# Reading a Helical Binder Interface, Change by Change

Target, a four helix bundle protein from Gemmatimonadota: MPPTLTPDTLSDRLIDFGAAVCEAIRELPKGLVTNHLARQVIRSATSPAANYAEARSAESRRDFVHKMQVCLKELRETSLWLRFAARLGGPKAEVGALEAECQELIAVFVRSINTAKASGSQRRGATS

Starting binder, a 63-residue minibinder: GEYEEMEKEFYKAAKRLKDALRSGGSDYPEEIEELITYFSGNPSPFTVKTLIALIKKIIERFA

This is the structural model for those sequences.
């Protein structure tokens, strides 16, 4: 049964994802290339939680969509780095599970962005 | 005010992360400390709360 997704559960899911990636990347072999990859993926994997929190505080639909698109871009970048991590000696089972979760999160953001764009005819409040 | 209290909690959590990273040894990418820089953008209260939760979750996993 698919879990019910709310802003709070999505936020928790992004937090768990970012933390799990940081843990997995810790296990990469040390080296120039892998250290560079670690820097990139730590930023890209934790950024969605922060940007989604900013999207929840958005003042307009346009601002919300923009911040959601940043989350999506960072998740796609994270997917790329996770694929590299698996090839550079990362823990394959753990990285594979994180890649799968990353793809599920990407799908969530794509759907949310499309829904927000379809709601583009919403009227502003009378007092604003 | 309330934001300043959340700011204090954030830096307390950030210090705990730095301490946990040092006890985790040299195999750990030092770039995780860059998470602390998220606060420089004067984030919303939701964002501060989220950053605190993220730091705590990372510490849990590193334990």
């Amino acid at each position: 049964m698919p879990p019910t997704l709310t802003p709070d559960t999505l936020s928790d899911r992004l937090i768990d994802f970012g933390a799990a990636v940081c843990e997995a990347i810790r296990e990469l072999p040390k080296g120039l290339v892998t250290n560079h990859l670690a820097r990139q993926v730590i930023r890209s994997a934790t950024s969605p939680a922060a940007n989604y929190a900013e999207a929840r505080s958005a003042e307009s639909r346009r601002d919300f969509v923009h911040k959601m698109q940043v989350c999506l871009k960072e998740l796609r970048e994270t997917s790329l780095w996770l694929r590299f991590a698996a090839r550079l000696g990362g823990p394959k089972a753990e990285v594979g599970a994180l890649e799968a979760e990353c793809q599920e999160l990407i799908a969530v953001f794509v759907r949310s962005i499309n829904t927000a764009k379809a709601s583009g005819s919403q009227r502003r409040g009378a007092t604003s | 005010g309330e934001y300043e209290e959340m700011e204090k909690e954030f830096y307390k959590a950030a210090k705990r992360l730095k301490d946990a990273l040092r006890s985790g040894g040299s195999d750990y990418p030092e770039e995780i400390e860059e998470l602390i820089t998220y606060f420089s953008g004067n984030p919303s209260p939701f964002t501060v709360k989220t950053l605190i939760a993220l730091i705590k979750k990372i510490i849990e996993r590193f334990a």

The target offers a face built from its helices. Small and apolar residues (I15, A19, A49, A50, A53) form its middle, with I42 and T46 close by. Charge surrounds them: R26, R39 and R43 are positive, while D16, E23 and E54 are negative. The starting binder covers this face with its second and third helices and the loops beside them. Its first helix makes no listed contact.

Every structure and binding effect described here is computed from structural models; none has been measured. Each round tests two changes on the best design so far, the parent.

## Round 1: E31D/K57T

E31, on the binder's helix 2, packs against the target's R39. K57, on helix 3, lies over I15 and A19 and forms a salt bridge with D16. The changes shorten the first side chain and replace the second with a small, neutral one.

E31D/K57T is predicted to render the binder much less potent at binding the target, so the parent stays. The model no longer places either residue reliably. Threonine has no charge to pair with D16, a likely part of the loss, though E31D may contribute.

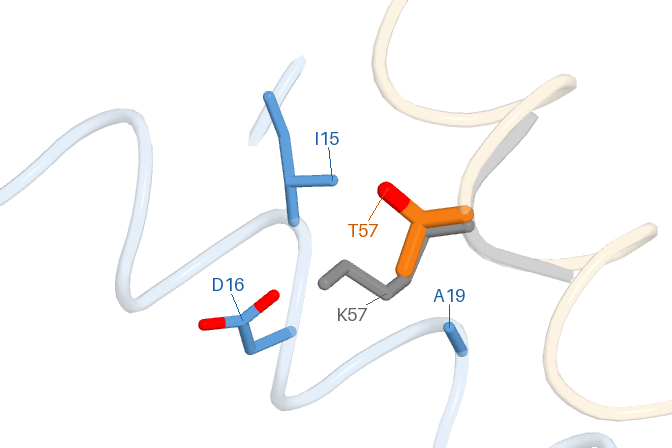
K57T beside the target's I15, D16 and A19, with the old side chain in gray, the new one in orange and the target's residues in blue. Here and below, any dashes link polar atoms that lie close in one sampled model; only those that persist from model to model count as bonds in the text.

## Round 2: I32A/T47S

I32 on helix 2 packs on the target's I42. T47 on helix 3 packs on A53 and E54 and hydrogen-bonds to E54. Both replacements are smaller.

In terms of predicted binding, I32A/T47S is a large step backward from the running best, and the parent is kept. No dependable placement emerges for either new residue. Both changes trim apolar bulk, which may matter, but the contacts don't explain so big a drop.

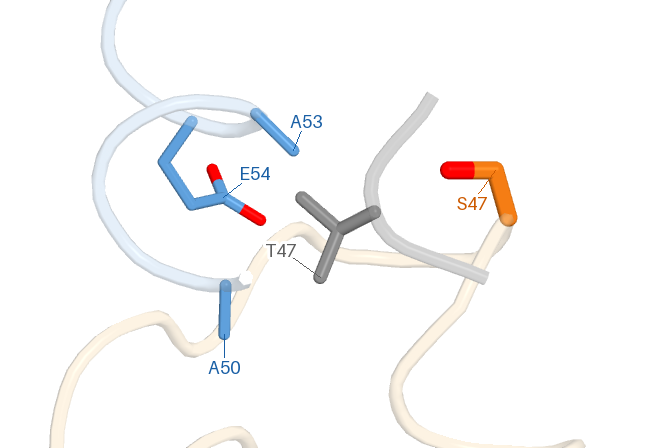
T47S near the target's A50, A53 and E54, with the variant laid onto the parent's pose.

## Round 3: L35Q/F39R

L35 on helix 2 packs on the target's T46. F39, in the loop that follows, has no lasting contact with the target. Both changes swap an apolar side chain for a polar or charged one.

L35Q/F39R is predicted to strengthen binding to the target, and it becomes the new parent. Q35 now packs on I42 and R43 instead of T46. The binder's R39 only grazes T46, S47 and A50, while Y38 loses its packing on A50. The move of residue 35 toward R43 may help, but the two changes can't be separated.

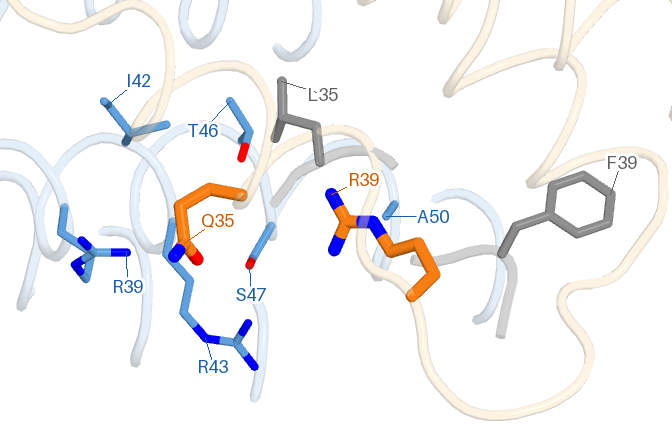
L35Q and F39R with the target's R39, I42, R43, T46, S47 and A50.

## Round 4: S26F/L51Q

S26, in the loop before helix 2, makes only slight contact with the target's R26. L51 on helix 3 is similarly light against A50. One change brings in a large aromatic ring; the other makes an apolar side chain polar.

S26F/L51Q leaves the binder's predicted hold on the target much tighter than the running best, and is carried forward. F26 packs on R26 and I42, while Q51 touches A50 as lightly as before. Elsewhere, I32 gains R39, I36 gains I42, and T47's side chain hydrogen-bonds to the backbone of E54. Y28, Q35 and L54 each give up one contact. The ring's added apolar surface is a plausible source of the gain, though L51Q came with it.

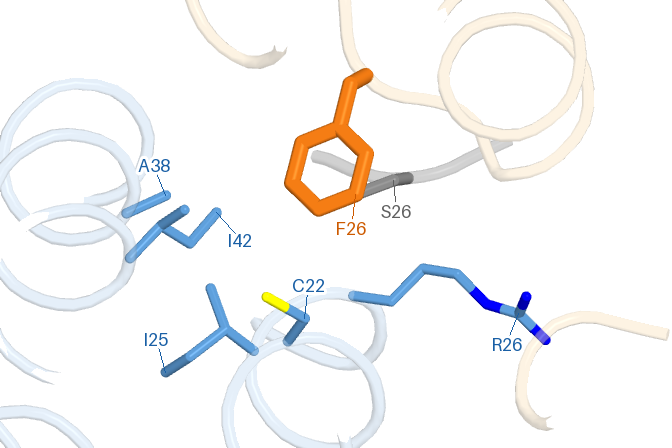
S26F near the target's C22, I25, R26, A38 and I42, with the old binder laid onto the new pose.

## Round 5: Q35W/I36T

In this parent, Q35 packs on the target's R43 and I36 packs on I42. The changes put a bulky aromatic at 35 and a smaller, more polar residue at 36.

Q35W/I36T is predicted to render the binder far less potent at binding the target; the parent remains. W35 packs on and hydrogen-bonds to T46, but T36 has no lasting contact. S44's backbone hydrogen bond to E54 also disappears, as do I32's contact with R39 and T47's with A50. Losing apolar cover over I42 may be part of the cost.

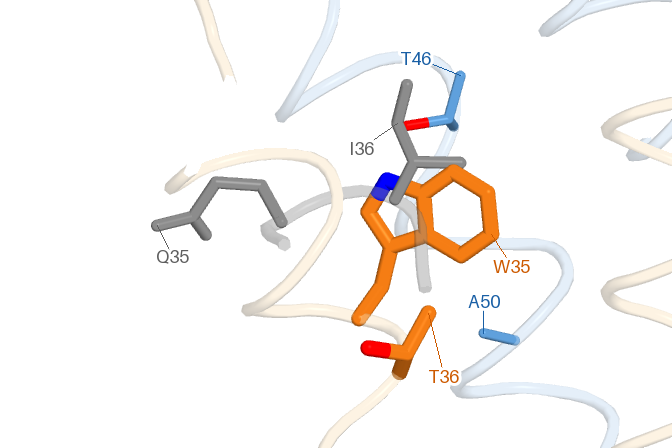
Q35W and I36T with the target's T46 and A50, the old binder laid onto the new pose.

## Round 6: Y28F/K57R

Y28, in the loop before helix 2, packs on the target's N35 and R39. K57 packs on I15 and A19. The changes remove a hydroxyl at 28 and keep the positive charge at 57.

In terms of predicted binding, Y28F/K57R is neither a gain nor a loss relative to the running best, and the parent is kept. F28 has no steady contact. R57 keeps I15 and A19 and adds salt bridges with D12 and D16, but T47 loses its hydrogen bond to the backbone of E54. The new charge pairs may offset the losses.

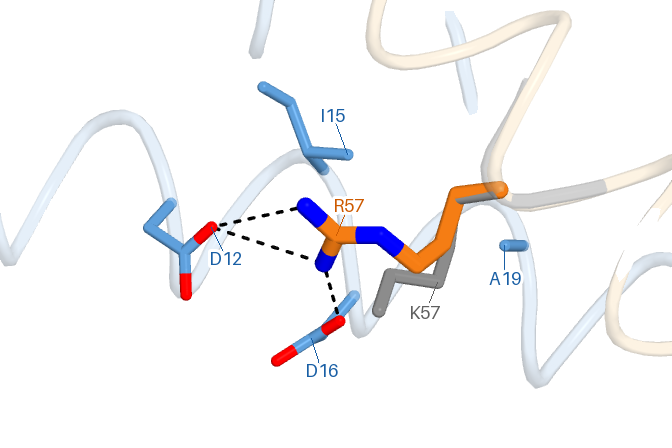
K57R with the target's D12, I15, D16 and A19.

## Round 7: E31P/Q35K

E31 packs on the target's R39 and forms a salt bridge with it; Q35 packs on R43. The changes remove a negative charge at 31 and add a positive one at 35.

E31P/Q35K is predicted to weaken binding to the target, so the parent stands. P31 loses its contacts, while K35 still packs on R43. F26 gains I25 and I36 gains T46, evidently without making up the difference. The missing partner for R39 is a likely factor.

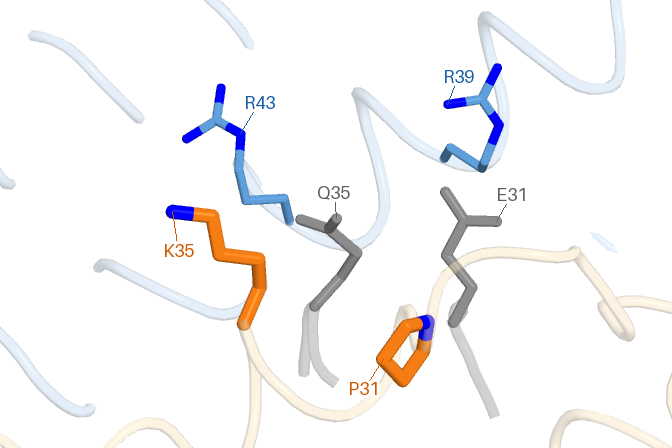
Q35K and E31P with the target's R39 and R43.

## Round 8: F26N/E31R

F26 packs on the target's R26 and I42, and E31 pairs with R39. The changes replace the ring with a small polar side chain and reverse the charge at 31.

F26N/E31R leaves the binder's predicted hold on the target far looser than the running best, and the parent is retained. N26 makes no lasting contact. R31 still packs on the target's R39, but now sets like charge beside it, which probably costs binding. T47's hydrogen bond to the backbone of E54 goes too.

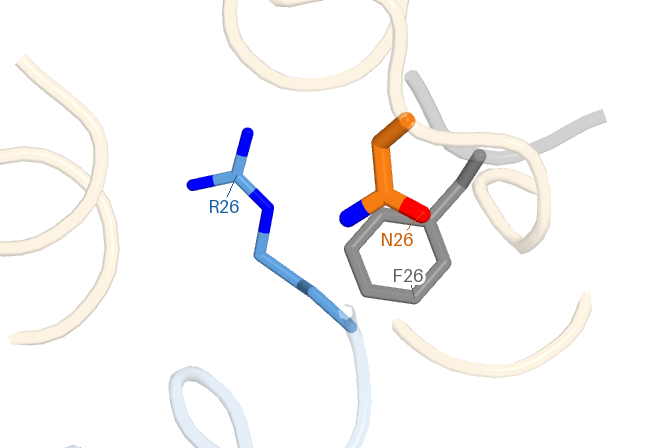
F26N beside the target's R26, with the old binder laid onto the new pose.

## Round 9: E7L/I32A

E7, on helix 1, has no steady contact with the target. I32 packs on R39 and I42. Here I32A returns, with a different partner and on a later parent.

E7L/I32A is predicted to render the binder neither more nor less potent at binding the target, and the parent does not change. L7 also stays out of contact, and A32 merely brushes I42. I36 gains T46 and Q51 gains A50, while I58 loses C22. Those gains may cover for the smaller side chain at 32.

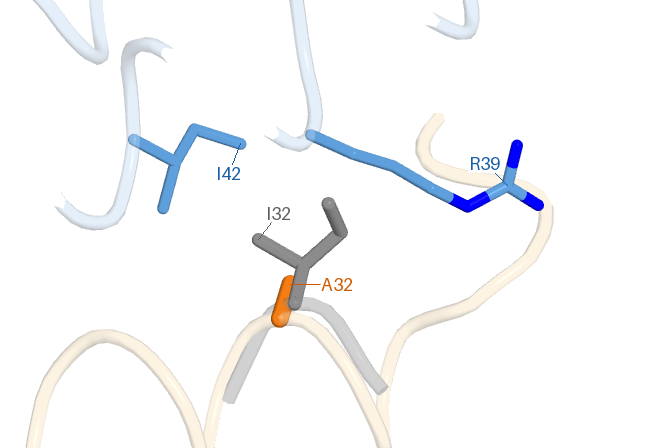
I32A with the target's R39 and I42.

## Round 10: Q51V/K57Y

Q51 sits lightly against the target's A50, and K57 packs on I15 and A19. The changes make 51 apolar and give 57 an aromatic ring without a positive charge.

In terms of predicted binding, Q51V/K57Y is a large step backward from the running best; the parent is unchanged. The model can't settle either residue against the target. Tyrosine lacks the positive charge that suits nearby D16, a possible reason, though Q51V is not cleared.

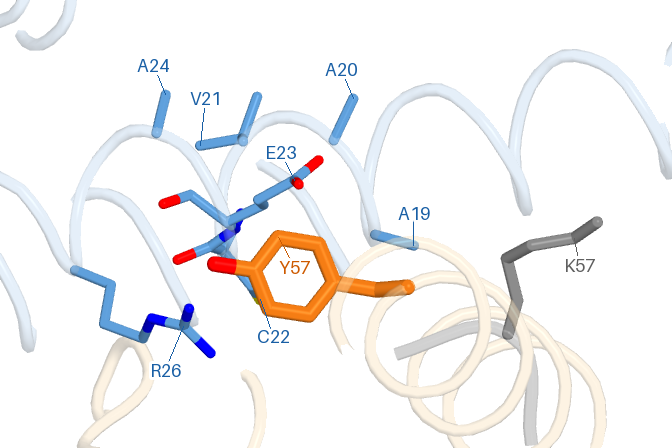
K57Y near the target's A19, A20, V21, C22, E23, A24 and R26, with the variant laid onto the parent's pose.

## Round 11: E31L/L54P

E31 packs on and pairs with the target's R39. L54, within helix 3, packs on I15, G18 and T46. The changes remove the charge at 31 and put a proline in the helix.

E31L/L54P is predicted to weaken binding to the target greatly, and the parent holds its place. Neither new residue has a trustworthy position. Proline tends to disrupt a helix, so L54P may disturb the surface that carries most of the contacts.

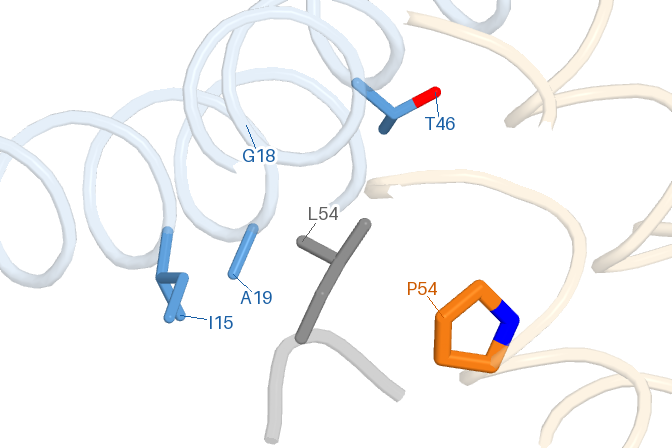
L54P with the target's I15, G18, A19 and T46, the variant laid onto the parent's pose.

## Round 12: S44V/R61Y

S44, in the loop before helix 3, hydrogen-bonds to the target's E54 through its own backbone. R61, near the end of helix 3, packs on A19, A20 and E23 and forms a salt bridge with E23.

S44V/R61Y leaves the binder's predicted hold on the target much looser than the running best, so the parent is kept. Contacts at both positions become uncertain. Tyrosine cannot replace arginine's charge opposite E23, which may account for some of the loss.

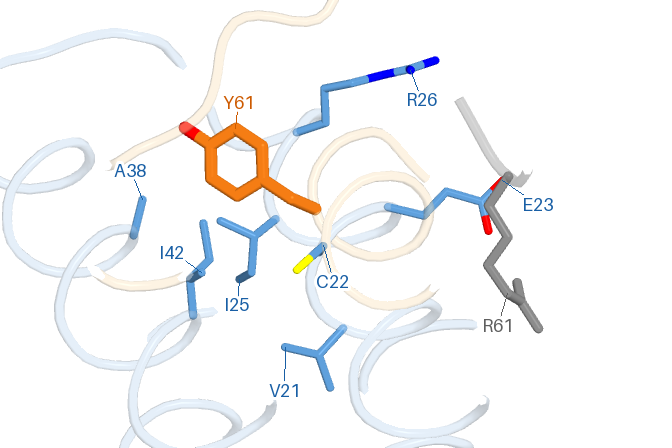
R61Y with the target's V21, C22, E23, I25, R26, A38 and I42, the variant laid onto the parent's pose.

## Round 13: Y28R/T50N

Y28 packs on the target's N35 and R39. T50, on helix 3, packs on I15, A49 and A53. The changes add a positive charge at 28 and a more polar side chain at 50.

Y28R/T50N is predicted to render the binder neither more nor less potent at binding the target, and the parent stays. R28 packs on R39 despite the like charge, and N50 keeps I15 and A53 but loses A49. D27 gains a salt bridge with R39 as E31 loses its own, an exchange that may help explain the balance.

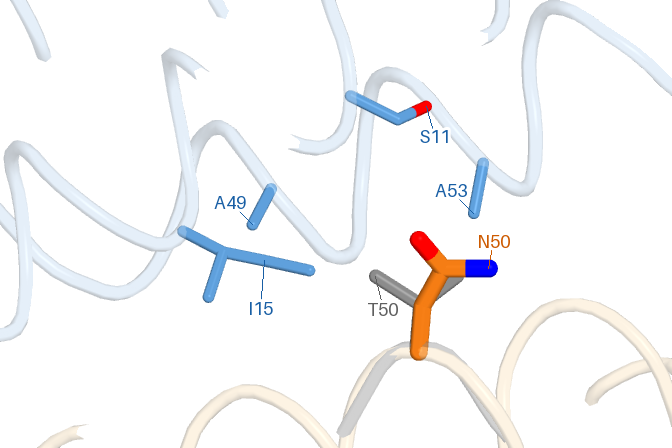
T50N with the target's S11, I15, A49 and A53.

## Round 14: A53L/L54E

A53, on helix 3, lightly touches the target's I15, while L54 packs on I15, G18 and T46. The changes enlarge the first side chain and put a negative charge at the second.

In terms of predicted binding, A53L/L54E is a large step backward from the running best, and the parent remains. The model finds no convincing placement for either residue. A charged group is a poor substitute for leucine against I15, although the added bulk at 53 may also do harm.

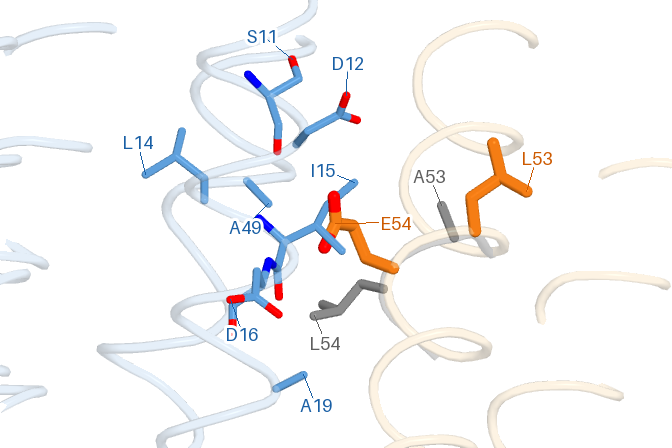
L54E and A53L with the target's S11, D12, L14, I15, D16, A19 and A49, the variant laid onto the parent's pose.

## Round 15: Q35I/T50I

Q35 packs on the target's R43, and T50 packs on I15, A49 and A53. Both changes install a branched, apolar side chain.

Q35I/T50I is predicted to strengthen binding to the target, and it becomes the new parent. I35 packs on R39, I42 and R43, while I50 keeps the same three neighbors as T50. D27 gains K30, and Q51 packs on A50. More apolar surface at both positions probably helps, but their shares are unknown.

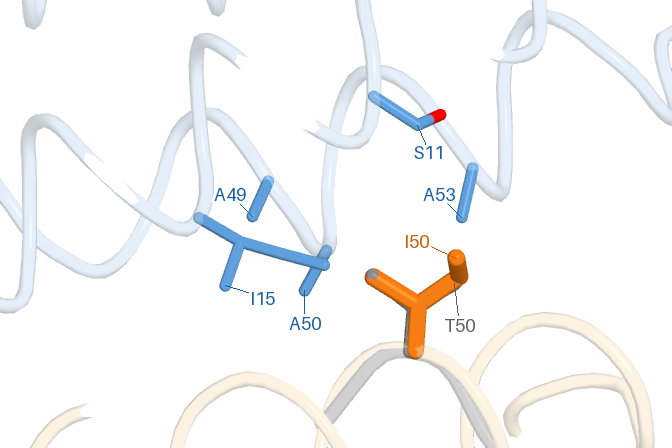
T50I with the target's S11, I15, A49, A50 and A53.

## Round 16: E31I/A53K

E31 packs on and pairs with the target's R39, and A53 lightly touches I15. The changes trade charge for apolar bulk at 31 and do the reverse at 53.

E31I/A53K leaves the binder's predicted hold on the target far looser than the running best, so the parent stands. I31 packs on I42, K53 packs on I15, and I32 loses R39. The lost charge pair with R39 is a likely contributor, with A53K's share unresolved.

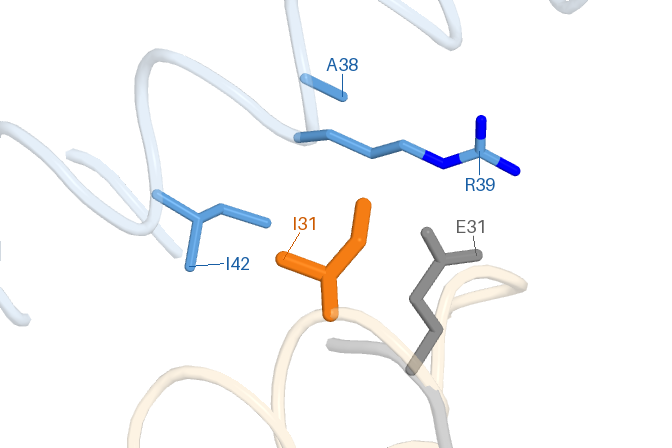
E31I with the target's A38, R39 and I42.

## The design that stands

The best design is the parent from round 15. It differs from the start by S26F, L35I, F39R, T50I and L51Q, and is predicted to bind far better.

Final binder: GEYEEMEKEFYKAAKRLKDALRSGGFDYPEEIEEIITYRSGNPSPFTVKIQIALIKKIIERFA

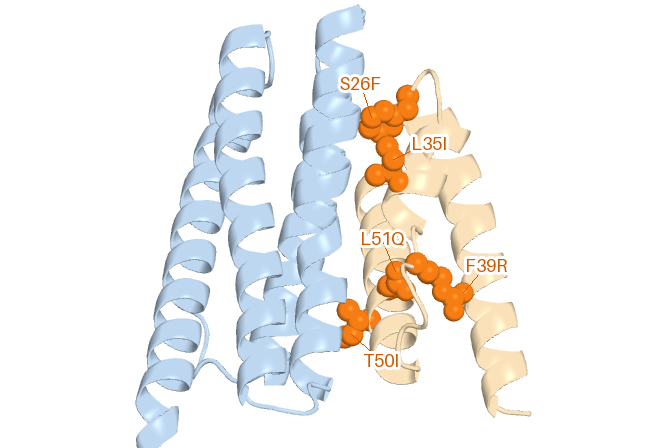
The whole final complex, with the target in pale blue, the binder in pale orange and the side chains that differ from the start as orange spheres.

## What this target wants from a binder

The predictions favor apolar side chains over the middle of the site. On helix 3, L54 covers I15, G18 and T46, and both proline and glutamate there came with large losses. Position 50 accepts asparagine, but isoleucine was part of a gain. On helix 2, isoleucine at 35 and 36 suits I42. Position 32 is less clear: alanine came with a large loss in one pair and no change in another.

At 26, an aromatic ring over R26 and I42 looks valuable: phenylalanine arrived with a large gain, and its replacement by asparagine came with a large loss.

Around the rim, the predictions favor opposite charges. E31 faces R39, and none of its five replacements came with a gain. Even aspartate, which keeps the charge, was in a losing pair. K57 suits D16, and arginine serves about as well, while threonine and tyrosine were in losing pairs. R61 faces E23, and its one replacement, tyrosine, also came with a loss.

Position 28 seems forgiving, since phenylalanine and arginine were both in neutral pairs. Position 53 is best left small, as leucine and lysine each came with large losses. The things to avoid are proline within helix 3, charge against I15, and positive charge facing R39 from position 31. Because every round paired two changes, these remain leanings, not proofs, about single residues.